Biochemist: How does an antibody grip a surface where charged side chains sit among hydrophobic ones? Our target is the preprotein translocase subunit SecB from Companilactobacillus.

Target sequence: MNTEQNKSILEFTNPVLKRAIFQPNPKFDKKNSKNIKMNLKTSNSGIDTKLEYHSSDVVLTVTNISSDDSLSSNEDPFVLIVSMAARFRWPESTPKDVEESFVRTNAPSLLLSYIRPLVSNITGLSEFGIQNIPFIDFTNSIED

Starting Fv: VH: DVQLQESGPSLVKPSQTLSLTCSVTGDSITRGGWSWIRKFPGNRLEYMGYVSYFGFPYYNPSLKSRISITRDTSKNQYYLDLNSVTTEDTATYYCANEHFEYWGQGTLVTVSA VL: DIVLTQSPATLSVTPGNSVSLSCRASQSVDFYLHWYQQKSHESPRLLIKFFLLRDSGIPSRFSGSGSGTDFTLSINSVETEDFGMYFCQQDDSLPYTFGGGTKLEIK

Structure prediction before any mutation:
Amino acid sequence: MNTEQNKSILEFTNPVLKRAIFQPNPKFDKKNSKNIKMNLKTSNSGIDTKLEYHSSDVVLTVTNISSDDSLSSNEDPFVLIVSMAARFRWPESTPKDVEESFVRTNAPSLLLSYIRPLVSNITGLSEFGIQNIPFIDFTNSIED
Amino acid sequence: DVQLQESGPSLVKPSQTLSLTCSVTGDSITRGGWSWIRKFPGNRLEYMGYVSYFGFPYYNPSLKSRISITRDTSKNQYYLDLNSVTTEDTATYYCANEHFEYWGQGTLVTVSA
Amino acid sequence: DIVLTQSPATLSVTPGNSVSLSCRASQSVDFYLHWYQQKSHESPRLLIKFFLLRDSGIPSRFSGSGSGTDFTLSINSVETEDFGMYFCQQDDSLPYTFGGGTKLEIK
């Protein structure tokens, strides 16, 4: 299979790392530890229609922190924050519902494919053990 | 060791365009996004917008298309243009990186007749 | 736009005492809340990022806490170099916004 022959209409720039923070919690106490949960957030710059194609900057952020927890908690072994971004583009003739899916579903899914190995490597090199992000269904966030 | 420095006029007349330059040293502006922020008399800060890592702008809707943010990667500079200024645009203008970790020194721009 | 409301507007304190500064968001900003210090004639300085992480070189007497819409900057044993303006800032949603500030002044 030749990649030019099966190229998707959704194109993207090489993803870039915007933030990578890993900070061990000096107050961590194994007696009070909780399961590590990863939270994901997407954002975008809106859809730019000024060119012969439509485009948007899309960012995906993965973190284990929550507004209900703080680093001062002795239950969290570390703080991890990873953000990656790319500019996505597609033909201006693309139906509106499809282009919203590109921005809200396909782009985040692609960015996650770059974030997963980074999170695995960072946490796997730590004293706290490897953390792997499961499959994520971004289609549910679009419908709400 | 990234450093940002604003330059441009300190006095602009009403109805004119305010044009500022941010010169970045210690890193390439192609390696990140870059913002403009202003601080009004009375200590109110307003985020004006950015030019992204990919060279595309975002503008605060409050500026109603009066604003333009561009960059010149060959000069390692990015720019603010604010059209049709009034005395209400008198402020200290800052350039900063996308995450507001590095700020320029700020430049006071006064808009008066 | 997300409105960040800081209180009190002015806080007078004797050096050595501890203080807490409040920032309330008009809707959840999740963990995207940051704190800045600005002294007279200086640029803003990042203190606390993501509501709880001290930036590099920030003294341990500064700490942050909060939950979604309610955030606190705490300064234990205020020192004379700490007087100035303090701002919270959110980058959860565009346009990014700043709080109105709290002036920390010597009593």

Structural biologist: It has to cover the greasy patches without stranding the charges on these strands and loops. Every structure and binding effect here is computed rather than measured. HC and LC mark the antibody's heavy and light chains, each numbered sequentially, and the parent is the best design so far.

Biochemist: What does the first trial, HC Phe56→Ala, do?

Structural biologist: It gives a large predicted loss. The ring lies against target Arg87, and with alanine no reliable complex emerges. A methyl group probably offers the arginine too little, whether in surface or in hydrogen bonds.

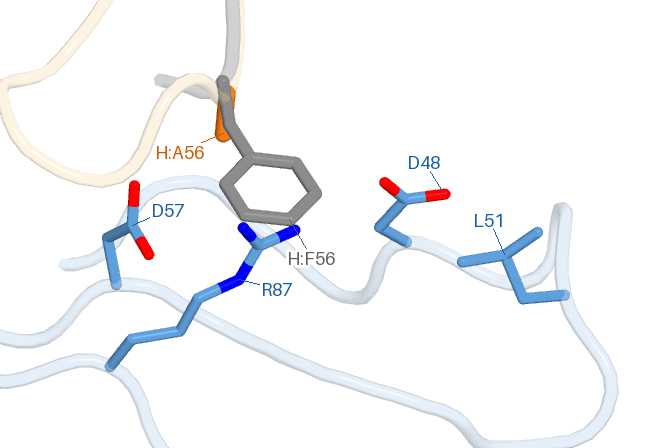
HC Phe56→Ala near target Asp57 and Arg87, with the old side chain gray, the new one orange and target residues blue. The close-ups each come from a single predicted structure, whose polar contacts are dashed; the text counts only contacts that most of the models share.

Biochemist: And HC Ser52→Asn?

Structural biologist: A predicted loss. Asparagine keeps serine's hydrogen bond to target Asp57. Elsewhere, LC Phe31 reaches target Ile81 and LC Leu53 reaches target Gln23, but HC Phe56 leaves target Arg87. That rearrangement may be the cost.

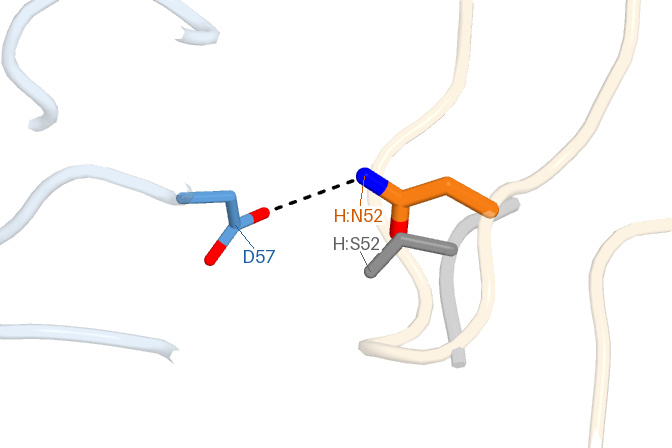
HC Ser52→Asn beside target Asp57.

Biochemist: What about HC Ser52→Lys/LC Phe51→Met?

Structural biologist: The predicted loss is large, and the binding mode becomes uncertain. HC Ser52 bonds to target Asp57, while LC Phe51 only grazes the target loop around Ser67. Lysine may be too long for its spot, but the two effects cannot be separated.

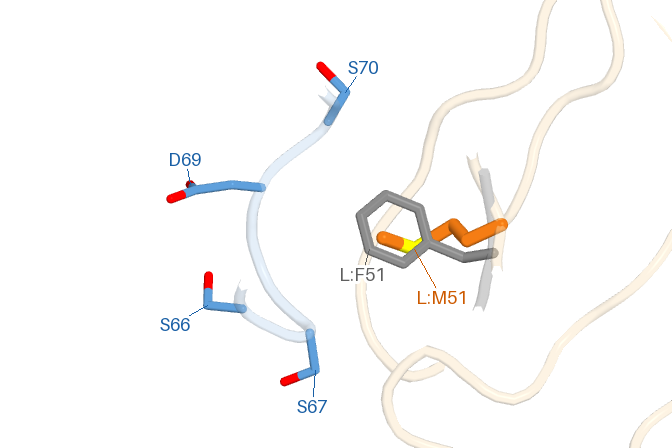
LC Phe51→Met near target Ser66, Ser67, Asp69 and Ser70.

Biochemist: HC Phe54→Ile/LC Asp30→Asn?

Structural biologist: Another large predicted loss, with no dependable placement. HC Phe54 spreads over target Thr13, Asp57 and Ala85 through Arg87, whereas LC Asp30 just brushes target Lys41 and Ser67. I suspect branched isoleucine cannot replace the flat ring, though either mutation could be responsible.

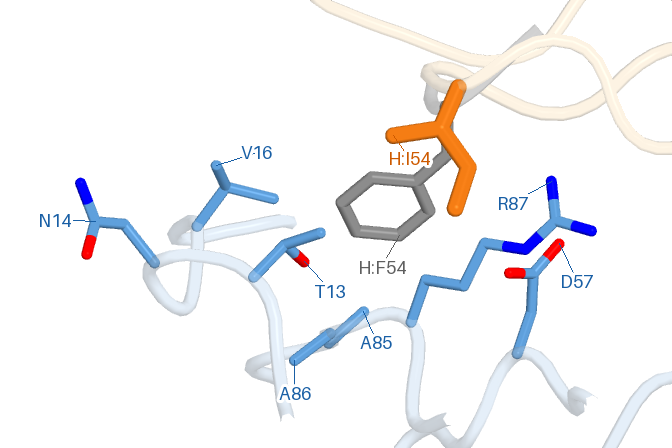
HC Phe54→Ile among target Thr13, Asp57, Ala85, Ala86 and Arg87.

Biochemist: Suppose HC Ser52→Asn/LC Asp30→Ser.

Structural biologist: That brings a large predicted loss and no trustworthy pose. The asparagine alone costs less, so LC Asp30 may matter more than its light contacts suggest, perhaps through its charge near target Lys41.

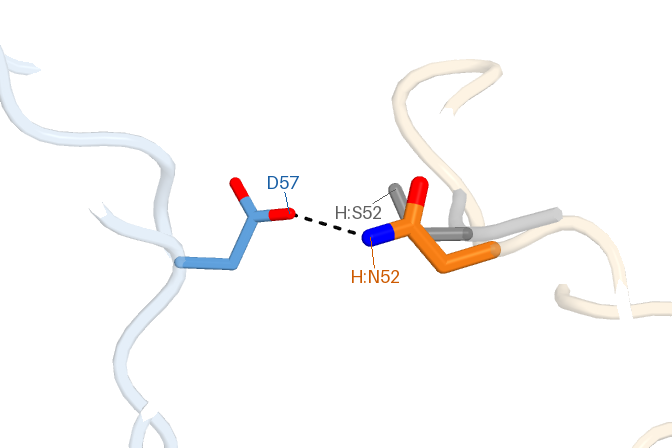
HC Ser52→Asn next to target Asp57.

Biochemist: Could HC Ser52→Arg pair with target Asp57?

Structural biologist: The result is a large predicted loss. Serine's hydrogen bond gives way to no credible complex at all. Despite the complementary charge, the site seems to lack room for a long side chain, which would fit the lysine result too.

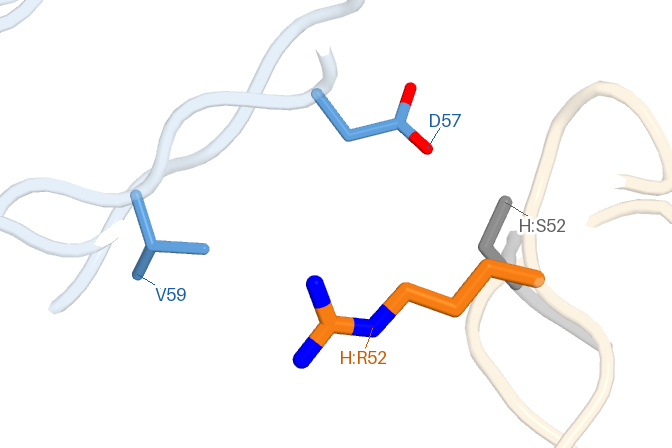
HC Ser52→Arg near target Asp57 and Val59.

Biochemist: How does HC His99→Phe/LC Tyr96→Leu fare?

Structural biologist: It yields a predicted gain and becomes the parent. Histidine touches and hydrogen-bonds to target Arg19; phenylalanine gives up the bond but rests against both Lys18 and Arg19, plausibly along their hydrocarbon stems. LC Asp30 gains a hydrogen bond to target Ser67, while LC Asp91 loses its salt bridge to target Arg19. LC position 96 makes no lasting target contact either way, but it could act indirectly, so the credit belongs to the pair.

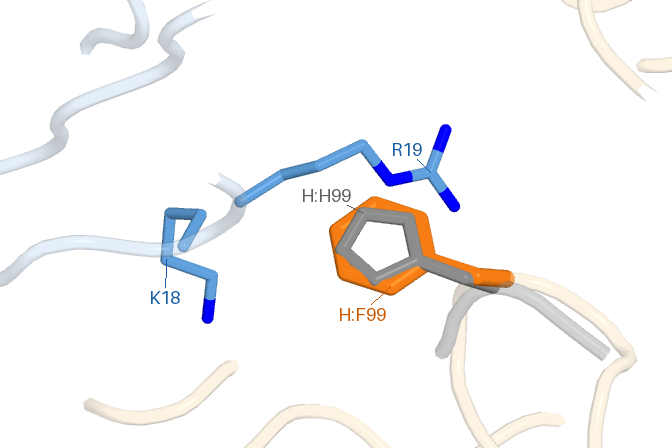
HC His99→Phe beside target Lys18 and Arg19.

Biochemist: LC Phe51→Tyr/LC Leu52→Ile?

Structural biologist: Predicted binding is essentially unchanged, so the parent stays. Tyrosine turns a glancing contact into a hydrogen bond with the backbone of target Asp69, and isoleucine meets target Leu71 as leucine does. The new bond may merely replace one to water.

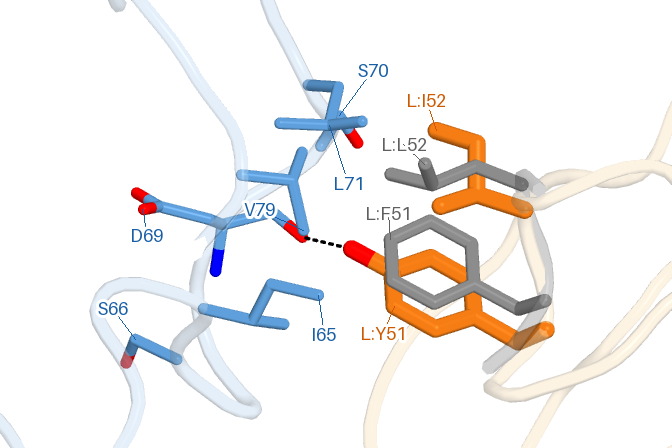
LC Phe51→Tyr/LC Leu52→Ile near target Asp69, Ser70 and Leu71.

Biochemist: And LC Asp55→Glu?

Structural biologist: No real change is predicted, and it is not kept. Neither acid engages the target steadily, so the extra methylene presumably has little to affect. LC Asp30 loses some packing with target Ser67, at no evident cost.

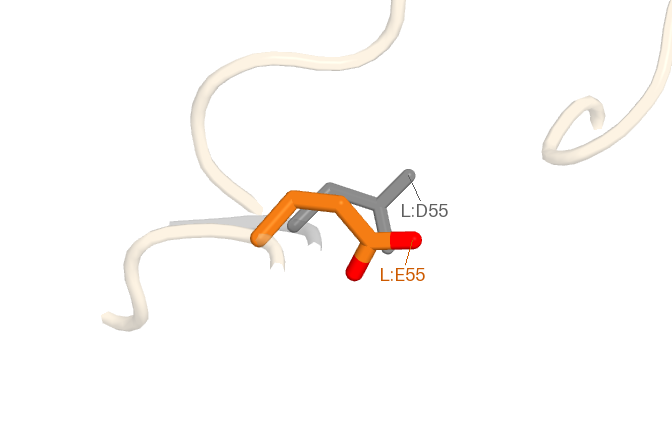
LC Asp55→Glu, with no target residue close enough to be drawn.

Biochemist: What happens with LC Leu53→Tyr?

Structural biologist: A large predicted loss follows. Leucine sits against target Val79, a good aliphatic match, and with tyrosine the complex cannot be placed reliably. The longer, rigid ring and its hydroxyl probably fit this hydrophobic patch poorly.

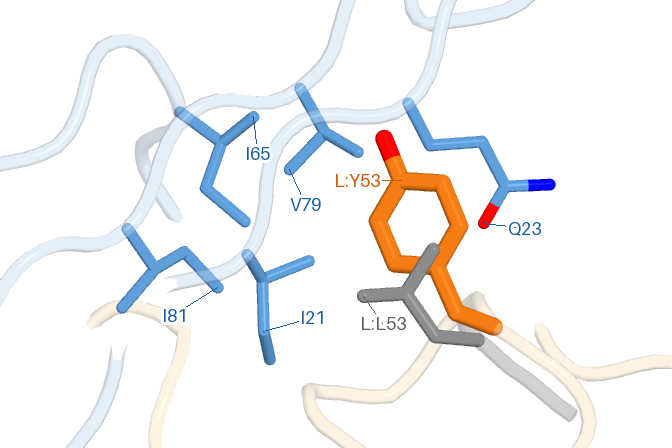
LC Leu53→Tyr near target Ile21, Gln23, Val79 and Ile81.

Biochemist: What does HC Ser52→Asn do on the current parent?

Structural biologist: Here it gives a predicted gain and is carried forward. Both side chains hydrogen-bond to target Asp57, so the contacts don't explain the improvement. The same mutation hurts the starting design; the difference in background is HC Phe99 and LC Leu96. A substitution's value can depend on the rest of the antibody.

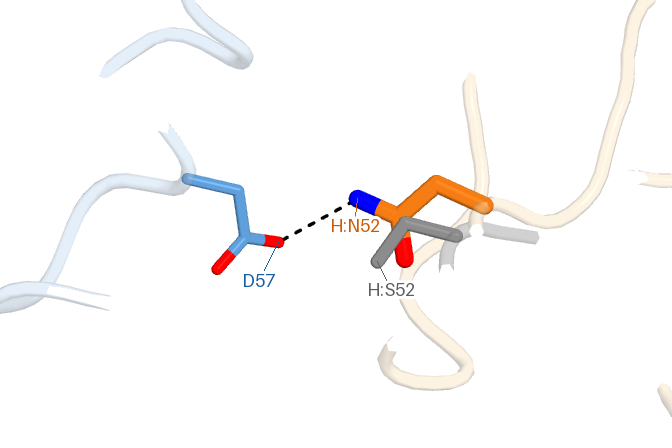
HC Ser52→Asn and target Asp57.

Biochemist: HC Tyr53→Arg/LC Phe50→Leu?

Structural biologist: The pair produces a large predicted loss and no convincing pose. HC Tyr53 covers target Val16, and LC Phe50 lies against target Arg19 and Ile81. Arginine puts charge by a hydrophobic residue and leucine offers less surface, so either could be at fault.

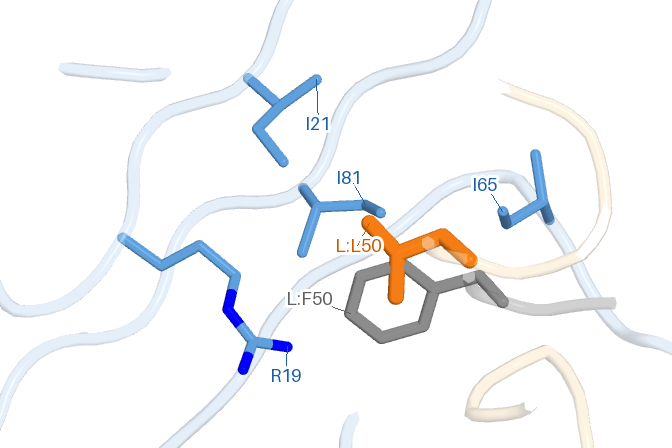
LC Phe50→Leu among target Arg19, Ile21, Ile65 and Ile81.

Biochemist: And HC Tyr53→Lys/HC Phe54→Asp?

Structural biologist: Again a large predicted loss, without a settled binding mode. Charges replace the rings covering target Val16 and the patch around Ala85. Burying them is probably costly, and the new aspartate may also repel target Asp57.

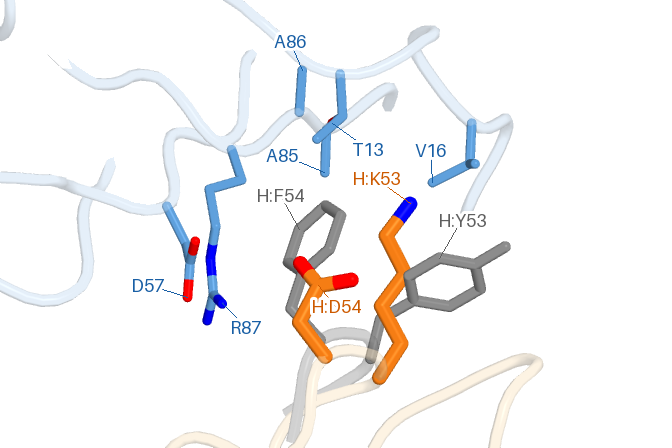
HC Tyr53→Lys/HC Phe54→Asp, laid onto the parent's pose, near target Val16, Asp57, Ala85 and Arg87.

Biochemist: What about HC Phe54→Lys alone?

Structural biologist: By itself it causes a large predicted loss, leaving the pose unresolved. Lysine could in principle pair with target Asp57, but the ring also covers target Ala85, Ala86 and Arg87. With the isoleucine and aspartate variants, this suggests that the site needs a broad, flat side chain.

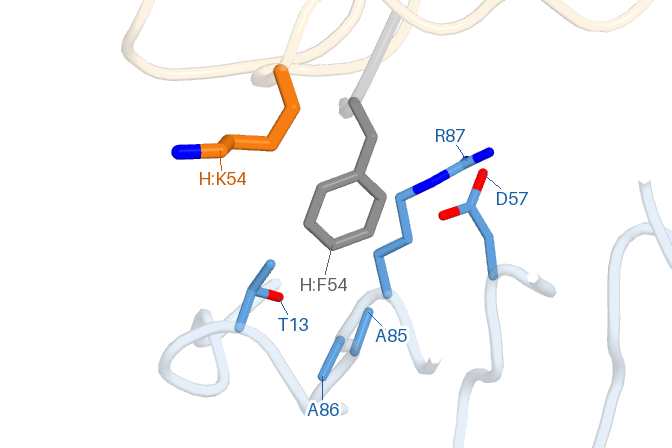
HC Phe54→Lys among target Asp57, Ala85, Ala86 and Arg87.

Biochemist: HC Phe56→Ser/LC Phe31→Ile?

Structural biologist: A predicted gain, and both are kept. In this parent HC Phe56 lies against target Ser45 and Asp48; serine instead hydrogen-bonds to Asp57 and Arg87, which alanine's side chain cannot do. LC Ile31 retains the contacts with target Thr63 and Ile65 and adds Ser66 and Ile81. New hydrogen bonds also link the HC Phe54 backbone to target Arg87, and LC Asp30 to target Ser66 and Ser67. Both regions seem to fit more closely, but neither mutation is tested alone.

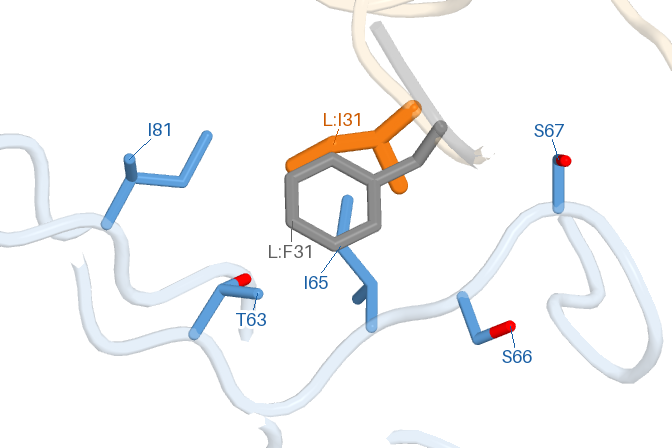
LC Phe31→Ile near target Thr63, Ile65, Ser66, Ser67 and Ile81.

Biochemist: Which design is best overall?

Structural biologist: That one, carrying HC Ser52→Asn/HC Phe56→Ser/HC His99→Phe/LC Phe31→Ile/LC Tyr96→Leu. It shows a large predicted gain over the start, and its interface is modelled with confidence.

Final Fv: VH: DVQLQESGPSLVKPSQTLSLTCSVTGDSITRGGWSWIRKFPGNRLEYMGYVNYFGSPYYNPSLKSRISITRDTSKNQYYLDLNSVTTEDTATYYCANEFFEYWGQGTLVTVSA VL: DIVLTQSPATLSVTPGNSVSLSCRASQSVDIYLHWYQQKSHESPRLLIKFFLLRDSGIPSRFSGSGSGTDFTLSINSVETEDFGMYFCQQDDSLPLTFGGGTKLEIK

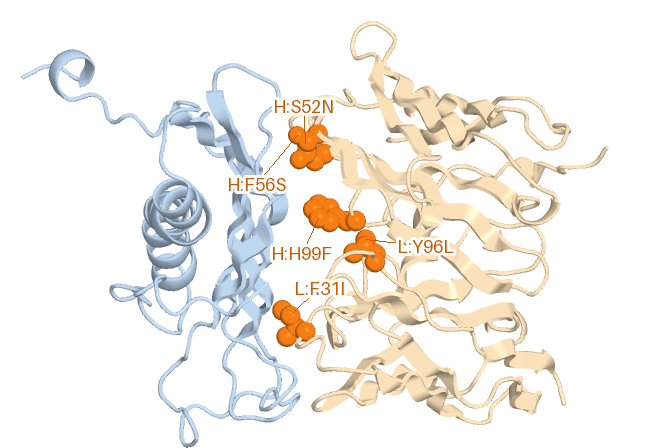
The final complex, with the target pale blue, the antibody pale orange and side chains that differ from the start as orange spheres.

Biochemist: So what does this target want from a binder?

Structural biologist: The predictions favor an aromatic ring at HC 54, over target Ala85 through Arg87, flanked by short polar side chains at HC 52 and 56 that hydrogen-bond to target Asp57. They favor compact aliphatic residues at LC 53, against target Val79, and LC 31, against target Ile65 and Ile81. Rings at HC 53, HC 99 and LC 50 cover target Val16, Lys18 and Arg19. The evidence for those rings, HC 56 and LC 31 comes from paired mutations.

Acids complete the modelled interface: HC Glu98, HC Glu101 and LC Asp92 pair with target Lys18, Arg19 and Lys41, respectively, and LC Asp30 holds the target's Ser66–Ser67 loop. The predictions argue against long basic side chains at HC 52, charges in place of the HC 53 and 54 rings, alanine at HC 56 and tyrosine at LC 53.